The target was a non-heme iron oxygenase ferredoxin subunit from Pseudomonadota.

Target sequence: MNWTRIAAVDEVEDDAGMPFKLDGRDLALFRSGGEFFAADNVCTHQYALLTDGYVEDGCVECPLHQAQFDLRTGEPRCAPATQPIRIYPVKVEDEAVYVAVE

Starting nanobody, numbered sequentially along the chain: QVKLEESGGGLVQAGGSLRLSCAASERNENFVAFAWFRQAPGAEREFVAVISWRHGSSYYADSVKGRFTISRDNAKVTVYLQMNNLKREDTAVYFCAVLIRQGGRGRGPVEEYWGQGTQVTVSS

In silico complex, binder last:
Amino acid sequence: MNWTRIAAVDEVEDDAGMPFKLDGRDLALFRSGGEFFAADNVCTHQYALLTDGYVEDGCVECPLHQAQFDLRTGEPRCAPATQPIRIYPVKVEDEAVYVAVE
Amino acid sequence: QVKLEESGGGLVQAGGSLRLSCAASERNENFVAFAWFRQAPGAEREFVAVISWRHGSSYYADSVKGRFTISRDNAKVTVYLQMNNLKREDTAVYFCAVLIRQGGRGRGPVEEYWGQGTQVTVSS
């Protein structure tokens, strides 16, 4: 795994997300319940960005479709169910958040 | 009700550049994102680019990555599409859209509002 430093832990507000690019991918770093998650930033509808959505209890809600995705697994939670979003490995070391895309 | 006015379209030679503008008629704290779409004659409307109003982050269709840049000017309530290295395949009517959250407080349904479109024609 090739870990890339994305942010300091205090740069991401709890119950919020921060967009970033890594290896040409449009990704998002989310924080919920003090825990960090990395996911695709583009909702299954091609132009909705998940960092514009609502984050609560380890879940993000797409702003356009109001579909909800579990940030740990990427699975949609309920109707309107859509395809899952991709989740990426995250680790915290030395007060910084790292993400791996492979 | 917000109105979007696109401008900057026109005729340009292949390899040339154009800059489109989309001005919103009013400021709205519930703006979520602005997007550009395009529609060629006889084709379905297709996504081109989107920019988050709060974050300023952007996303592009594969067909325009590296050639087009979406940007915003919050003070003018205006979004731009810089189109470089234009190709005949880019010929279309370009539409601006804005996503507005209706419920306030960061949660609620989002509605799409569309401009009238501006023609871009790329000649060989």

All the structures and outcomes here were computed by predicting each complex and assessing its interface, and none was measured.

## Mutant 1: position 112

Changing glutamate 112 to aspartate, in the nanobody's CDR3, was predicted to be harmful. Glu112 had hydrogen-bonded to the target's Tyr47 and rested against its Leu64. Aspartate has the same charge but is one carbon shorter, and it apparently could not reach either. The binder's Ala35 and Leu99 also lost touch with Tyr47.

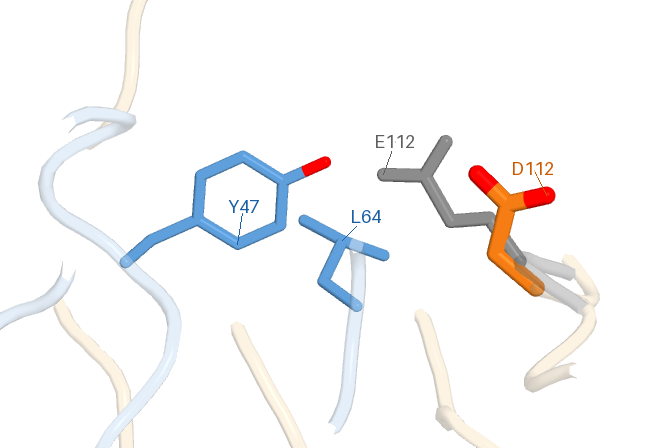
Glutamate 112 to aspartate beside target Tyr47 and Leu64, with the old side chain gray, the new one orange and the target's residues blue. Here and below, any dashes link polar atoms that lie close in one sampled model; only those that persist from model to model count as bonds in the text.

## Mutant 2: position 57

With serine 57 to valine, in CDR2, predicted binding was unchanged. Both side chains lay against the target's Pro19, so this spot seemed to accept a small residue whether polar or not. The starting design stayed in place.

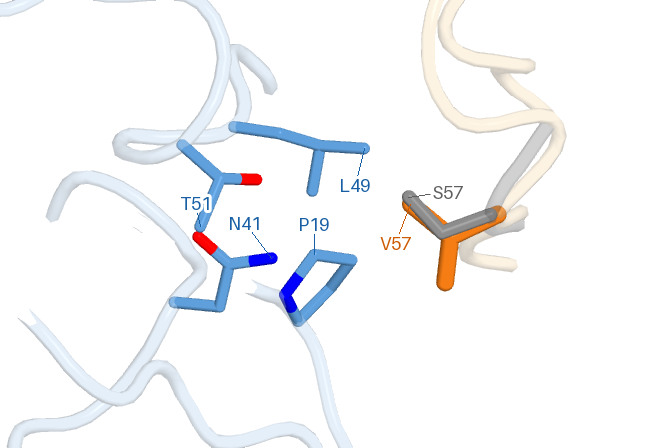
Serine 57 to valine, with target Pro19, Leu49 and Thr51.

## Mutant 3: position 52

Serine 52 to leucine, also in CDR2, gave a far poorer predicted binder. The binder's Ser52 had hydrogen-bonded to the target's Asp52, which happens to share its number. Leucine is bulkier and cannot make that bond. The mutant could not be placed reliably on the target, so crowding was a plausible but unconfirmed cause.

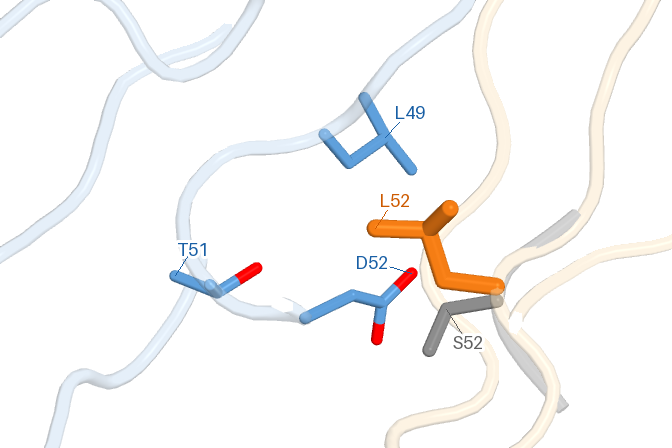
Serine 52 to leucine, laid onto the earlier design's pose, near target Leu49, Thr51 and Asp52.

## Mutant 4: position 33

In CDR1, alanine 33 to glycine was predicted to be harmless. The alanine had only grazed the target's Asp52, and glycine made no lasting contact. The methyl group was probably contributing little, and the mutation was not kept.

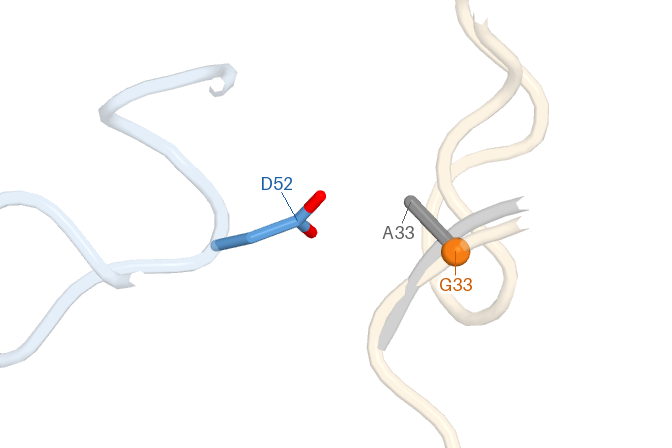
Alanine 33 to glycine near target Asp52.

## Mutant 5: position 108

Glycine 108 to serine, in CDR3, ranked about the same as the starting design and was set aside. Either residue just brushed the target's Gln66. Next door, the binder's Arg107 lost its salt bridge to target Glu56, at no evident cost.

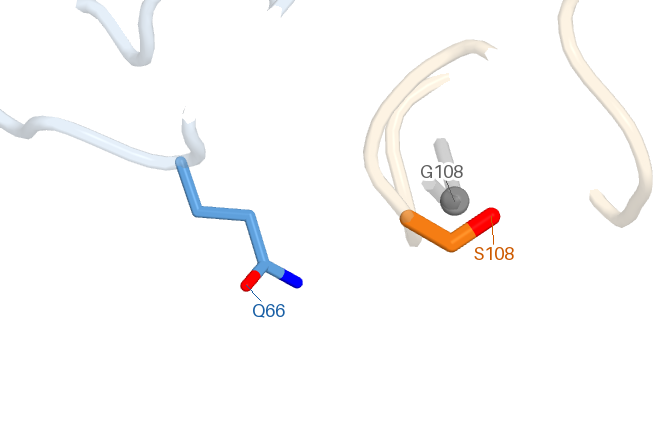
Glycine 108 to serine near target Gln66.

## Mutant 6: positions 101 and 112

This mutant combined arginine 101 to glutamine with glutamate 112 to aspartate, and the predicted effect was negative. In CDR3, Arg101 had hydrogen-bonded to the backbone of target Asp52, while the shorter glutamine found no stable partner. Asp112 again let go of target Tyr47 and Leu64. Since that mutation had ranked worse alone, the glutamine's share was unclear.

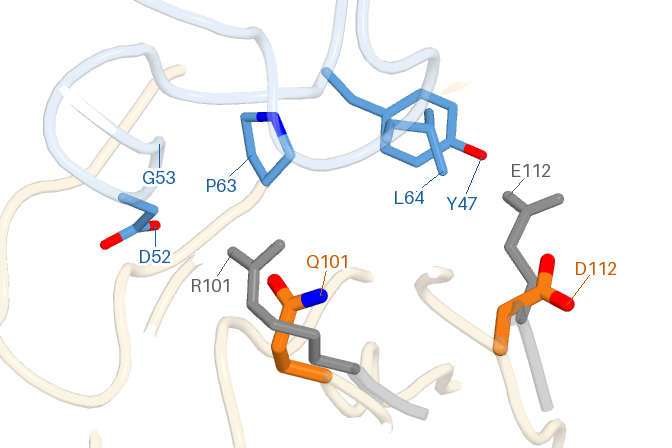
Arginine 101 to glutamine and glutamate 112 to aspartate, with target Tyr47, Asp52 and Leu64.

## Mutant 7: positions 55 and 110

Histidine 55 to phenylalanine, in CDR2, came together with valine 110 to threonine, in CDR3. Predicted binding was improved, and this became the best design so far.

Phe55 kept the histidine's contacts with target Pro19 and Thr51, but gave up a hydrogen bond to the Thr51 backbone. Val110 had leaned on target Pro63 and Leu64. Threonine has nearly the same shape but carries a hydroxyl, and it stayed against Pro63 while hydrogen-bonding to its backbone, though the Leu64 contact went. A nonpolar ring suits a proline surface, and a hydroxyl suits an exposed backbone carbonyl, so either mutation could have helped.

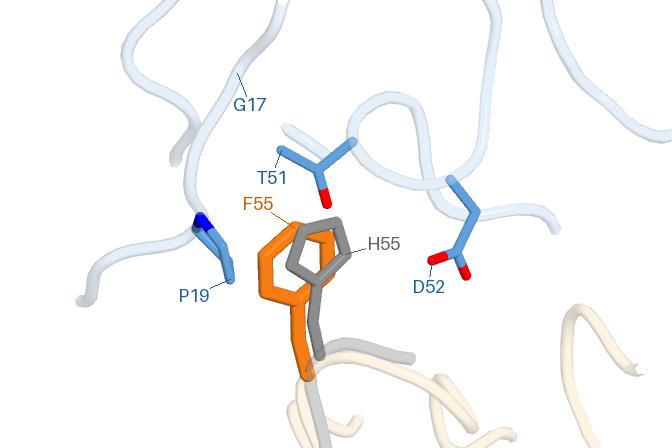
Histidine 55 to phenylalanine, with target Pro19, Thr51 and Asp52.

## Mutant 8: position 109

Proline 109 to valine, in CDR3, had a neutral predicted effect and was not carried forward. Both residues made only glancing contact with the target's Gln66, and the loop did not appear to need the proline's rigidity.

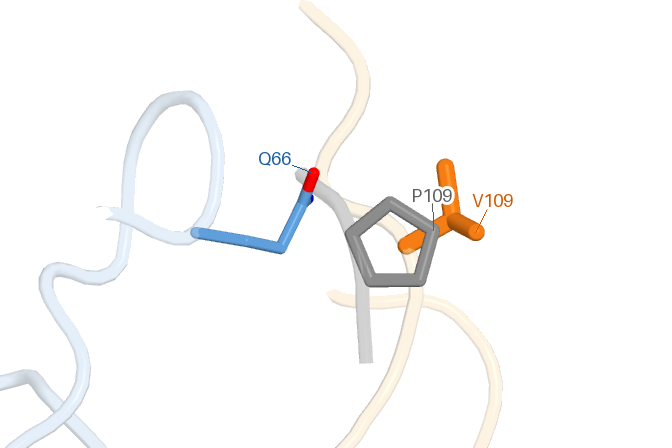
Proline 109 to valine near target Gln66.

## Mutant 9: positions 55 and 106

Phenylalanine 55 to leucine, paired with glycine 106 to glutamate, ranked level with the best design so far, which was retained. Leu55 covered target Pro19 and Thr51 as the ring had, suggesting that aromaticity was not essential. In CDR3, Glu106 only skimmed target Tyr54, like the glycine before it. The binder's Tyr59 and Pro109 gained contacts with target Asp26 and Gln66, respectively, without a net benefit.

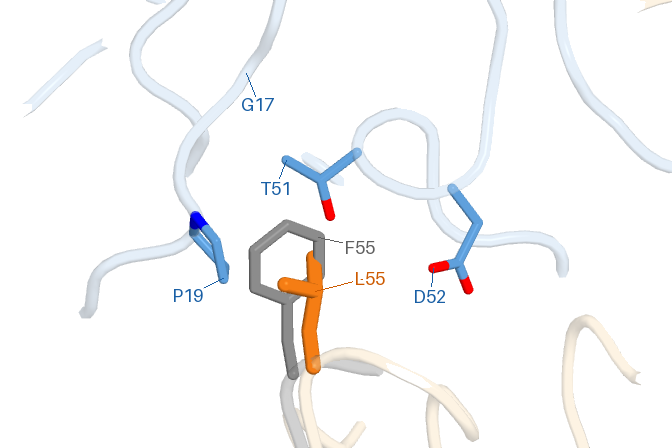
Phenylalanine 55 to leucine, with target Pro19 and Thr51.

## Mutant 10: position 52

Serine 52 to arginine was predicted to be very harmful. A positive charge might seem a natural partner for the target's Asp52, but no trustworthy arrangement of the complex emerged. Arginine was probably too long for a space where serine already reached the aspartate.

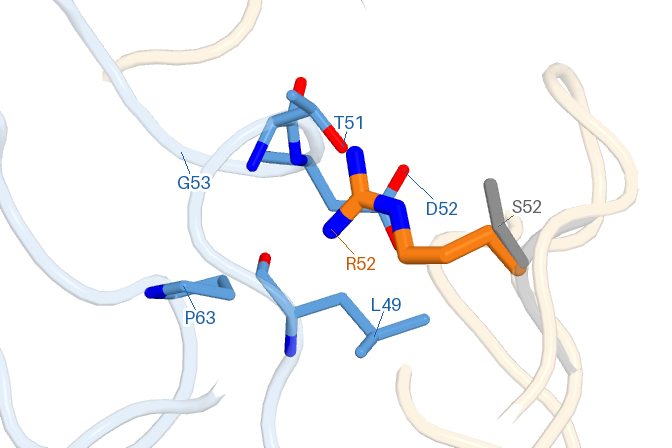
Serine 52 to arginine, laid onto the earlier design's pose, near target Leu49, Asp52 and Pro63.

## Mutant 11: position 52

Serine 52 to leucine was tried again, now alongside Phe55 and Thr110, and predicted binding was greatly reduced. As before, the binding mode was uncertain. The mutations elsewhere did not make up for replacing the serine that bonded to target Asp52.

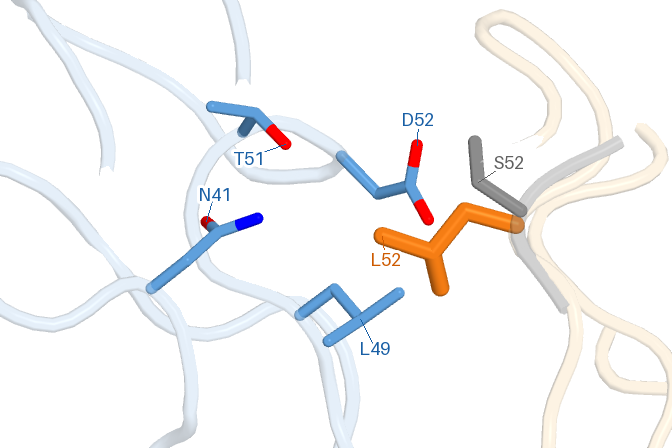
Serine 52 to leucine, laid onto the earlier design's pose, among target Asn41, Leu49, Thr51 and Asp52.

## Mutant 12: position 107

Arginine 107 to methionine, in CDR3, made a poorer predicted binder. The arginine had lain along the target's Tyr54 and formed salt bridges with its Glu56 and Glu61. Methionine still touched Tyr54 and Glu61, but had no charge to offer. This acidic patch seemed to favor a positive side chain, even though mutant 5 had tolerated losing the Glu56 bridge alone.

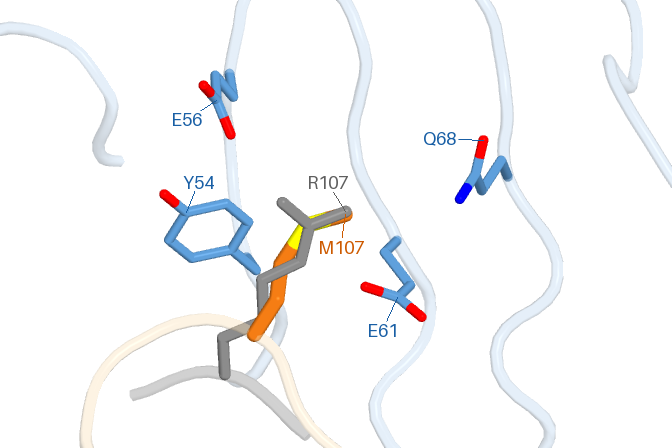
Arginine 107 to methionine, with target Tyr54, Glu56 and Glu61.

## Mutant 13: positions 55 and 110

Phenylalanine 55 to histidine, together with threonine 110 to leucine, ranked far worse. His55 recovered its hydrogen bond to the backbone of target Thr51. Leu110 sat against target Pro63 and Leu64, but could not bond to the Pro63 backbone as threonine had.

This mutant differed from the starting design only in having leucine for valine at 110. Since it fell far behind the best design so far, whose lead over the start was more moderate, leucine's extra bulk may have been part of the problem.

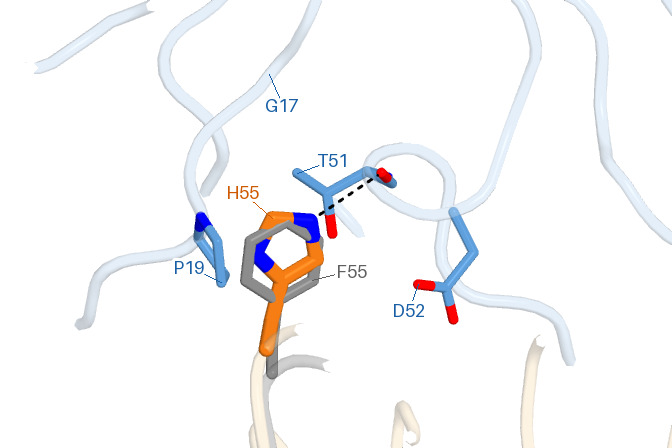
Phenylalanine 55 to histidine, with target Pro19 and Thr51.

## Mutant 14: position 101

Arginine 101 to tyrosine was predicted to be helpful, and it joined the best design so far. Tyrosine preserved the hydrogen bond to the backbone of target Asp52 and added contact with target Pro63. Other parts of CDR3 engaged too: Leu99 met Pro63, Arg107 hydrogen-bonded to target Tyr54, and the Gly108 backbone bonded to target Glu61.

The position therefore did not need a positive charge. A rigid ring with a polar tip probably suited it because it could both reach the backbone and cover the proline.

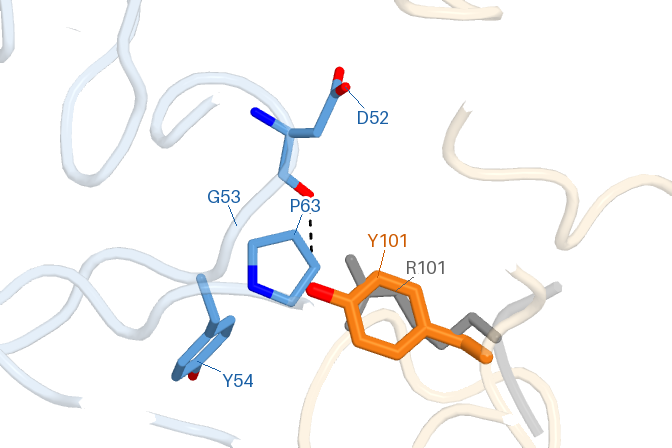
Arginine 101 to tyrosine, with target Asp52, Tyr54 and Pro63.

## Mutant 15: position 33

Alanine 33 to histidine gave a better predicted binder, which took over as the best design so far. Where alanine had hardly reached target Asp52, the histidine ring settled against target Tyr47 and Ala48. The binder's Thr110 also gained a hydrogen bond to the backbone of target Leu64.

Shrinking residue 33 to glycine had made no difference. Taken together, the two results suggested unused space that a larger side chain could fill.

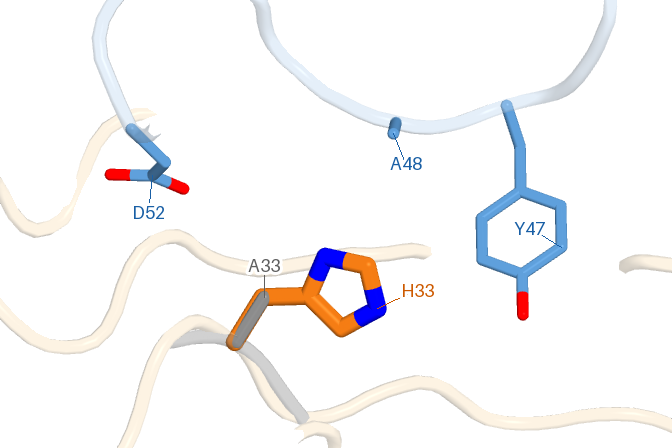
Alanine 33 to histidine, with target Tyr47, Ala48 and Asp52.

## Mutant 16: position 52

For serine 52 to histidine, the predicted effect was strongly negative. Histidine can donate a hydrogen bond, and in principle could have partnered target Asp52 as the serine did. Yet the complex could not be modelled with confidence, again hinting at a lack of room.

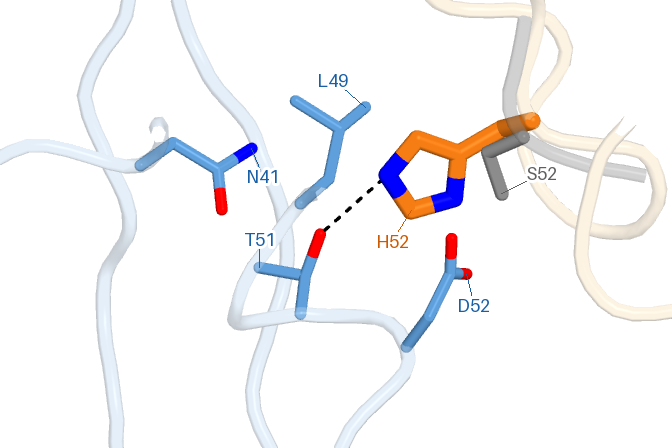
Serine 52 to histidine, laid onto the earlier design's pose, near target Leu49, Thr51 and Asp52.

## Mutant 17: position 108

Glycine 108 to asparagine left predicted binding unchanged, and the glycine stayed. Its backbone had by now been hydrogen-bonding to target Glu61 and Gln66, whereas asparagine held no persistent contact. The binder also lost the hydrogen bonds from Tyr101 to target Asp52, Arg107 to target Tyr54, and Thr110 to target Leu64.

In exchange, Arg107 gained a salt bridge with target Glu61, and the binder's Tyr59 touched target Tyr47. The contacts alone did not explain why this came out even.

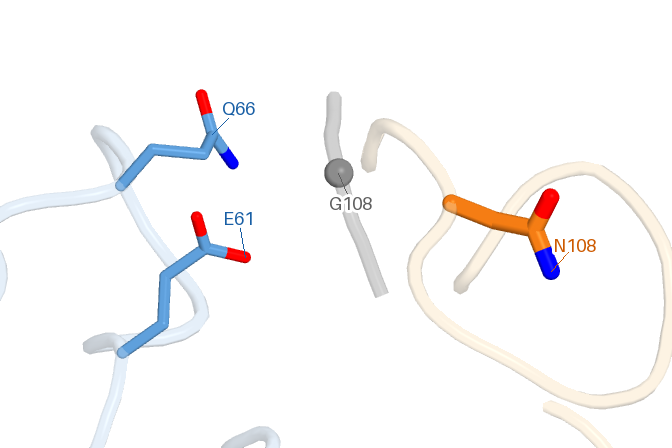
Glycine 108 to asparagine near target Glu61 and Gln66.

## Mutant 18: positions 59 and 110

With tyrosine 59 to arginine and threonine 110 to asparagine, predicted binding was reduced. In CDR2, Arg59 kept the tyrosine's contact with target Val42 and added target Leu49, both nonpolar neighbors for a charged residue. Asn110 bonded to the backbone of target Pro63, but no longer to that of Leu64. The binder's Tyr101 also slipped off Pro63, and Gly108 lost its bond to target Glu61. Either mutation, or both, could have been responsible.

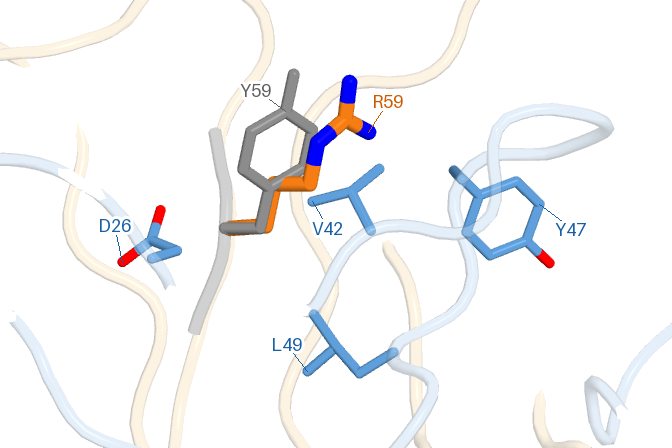
Tyrosine 59 to arginine, with target Asp26, Val42, Tyr47 and Leu49.

## Mutant 19: position 52

Serine 52 to asparagine ranked much worse than the best design so far. Asparagine kept the hydrogen bond to target Asp52, and also pressed against that residue and target Leu49. Elsewhere, the binder's Phe55 picked up target Met18, while Thr110 lost its bond to the Leu64 backbone.

Keeping the hydrogen bond was evidently not enough. Leucine, arginine, histidine and asparagine are all larger than serine, so limited space was the simplest explanation for the whole series.

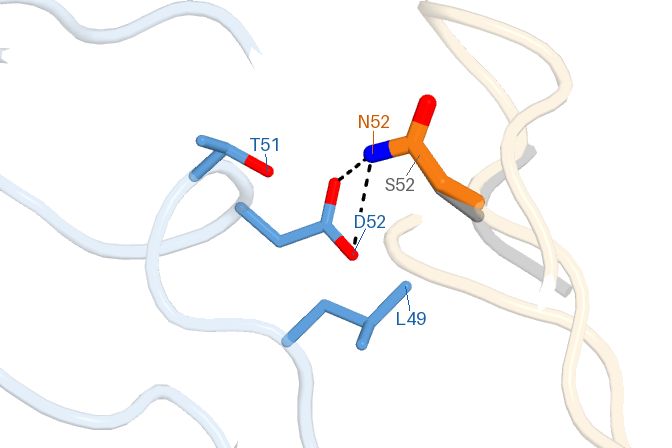
Serine 52 to asparagine, with target Leu49, Thr51 and Asp52.

## What the predictions favor

The best design overall was mutant 15, which ranked far better than the start and had a confidently predicted interface. It carried alanine 33 to histidine, histidine 55 to phenylalanine, arginine 101 to tyrosine and valine 110 to threonine.

Final sequence: QVKLEESGGGLVQAGGSLRLSCAASERNENFVHFAWFRQAPGAEREFVAVISWRFGSSYYADSVKGRFTISRDNAKVTVYLQMNNLKREDTAVYFCAVLIYQGGRGRGPTEEYWGQGTQVTVSS

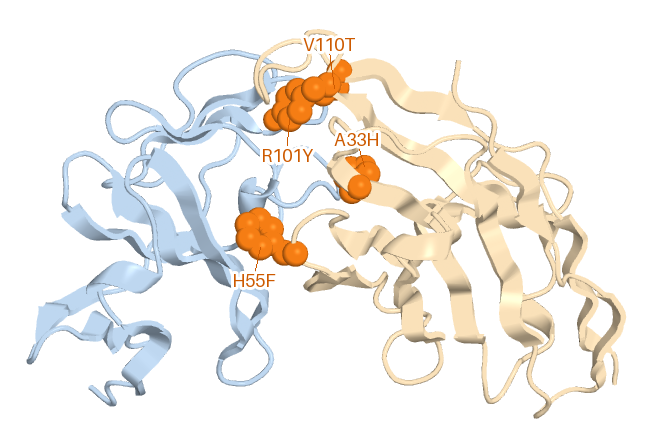
The whole final complex, with the target pale blue, the binder pale orange and the side chains that differ from the start as orange spheres.

Around the target's Tyr47, the predictions favored close packing and a polar partner with enough reach. The binder's framework Phe37 and Phe47, along with Val50, contacted that tyrosine throughout the change from starting to final design, although they were never themselves varied. His33 added a ring beside it, and Glu112 supplied a hydrogen bond.

At the target's Asp52, they favored a small serine at binder position 52, and a tyrosine at 101 that bonded to the backbone while covering target Pro63. Thr110 offered a compact hydrogen-bonding group to the backbone of target Pro63 and Leu64. The acidic patch beside target Tyr54 preferred arginine at 107. Near target Pro19, either phenylalanine or leucine appeared acceptable at 55, and binder positions 57, 106, 108 and 109 tolerated the changes tried without gaining from them.

For predicted binding, the main thing to avoid was a larger residue at binder position 52. The predictions also argued against shortening Glu112 or removing the charge of Arg107 and, less certainly because those mutations came in pairs, against putting leucine or asparagine in place of Thr110.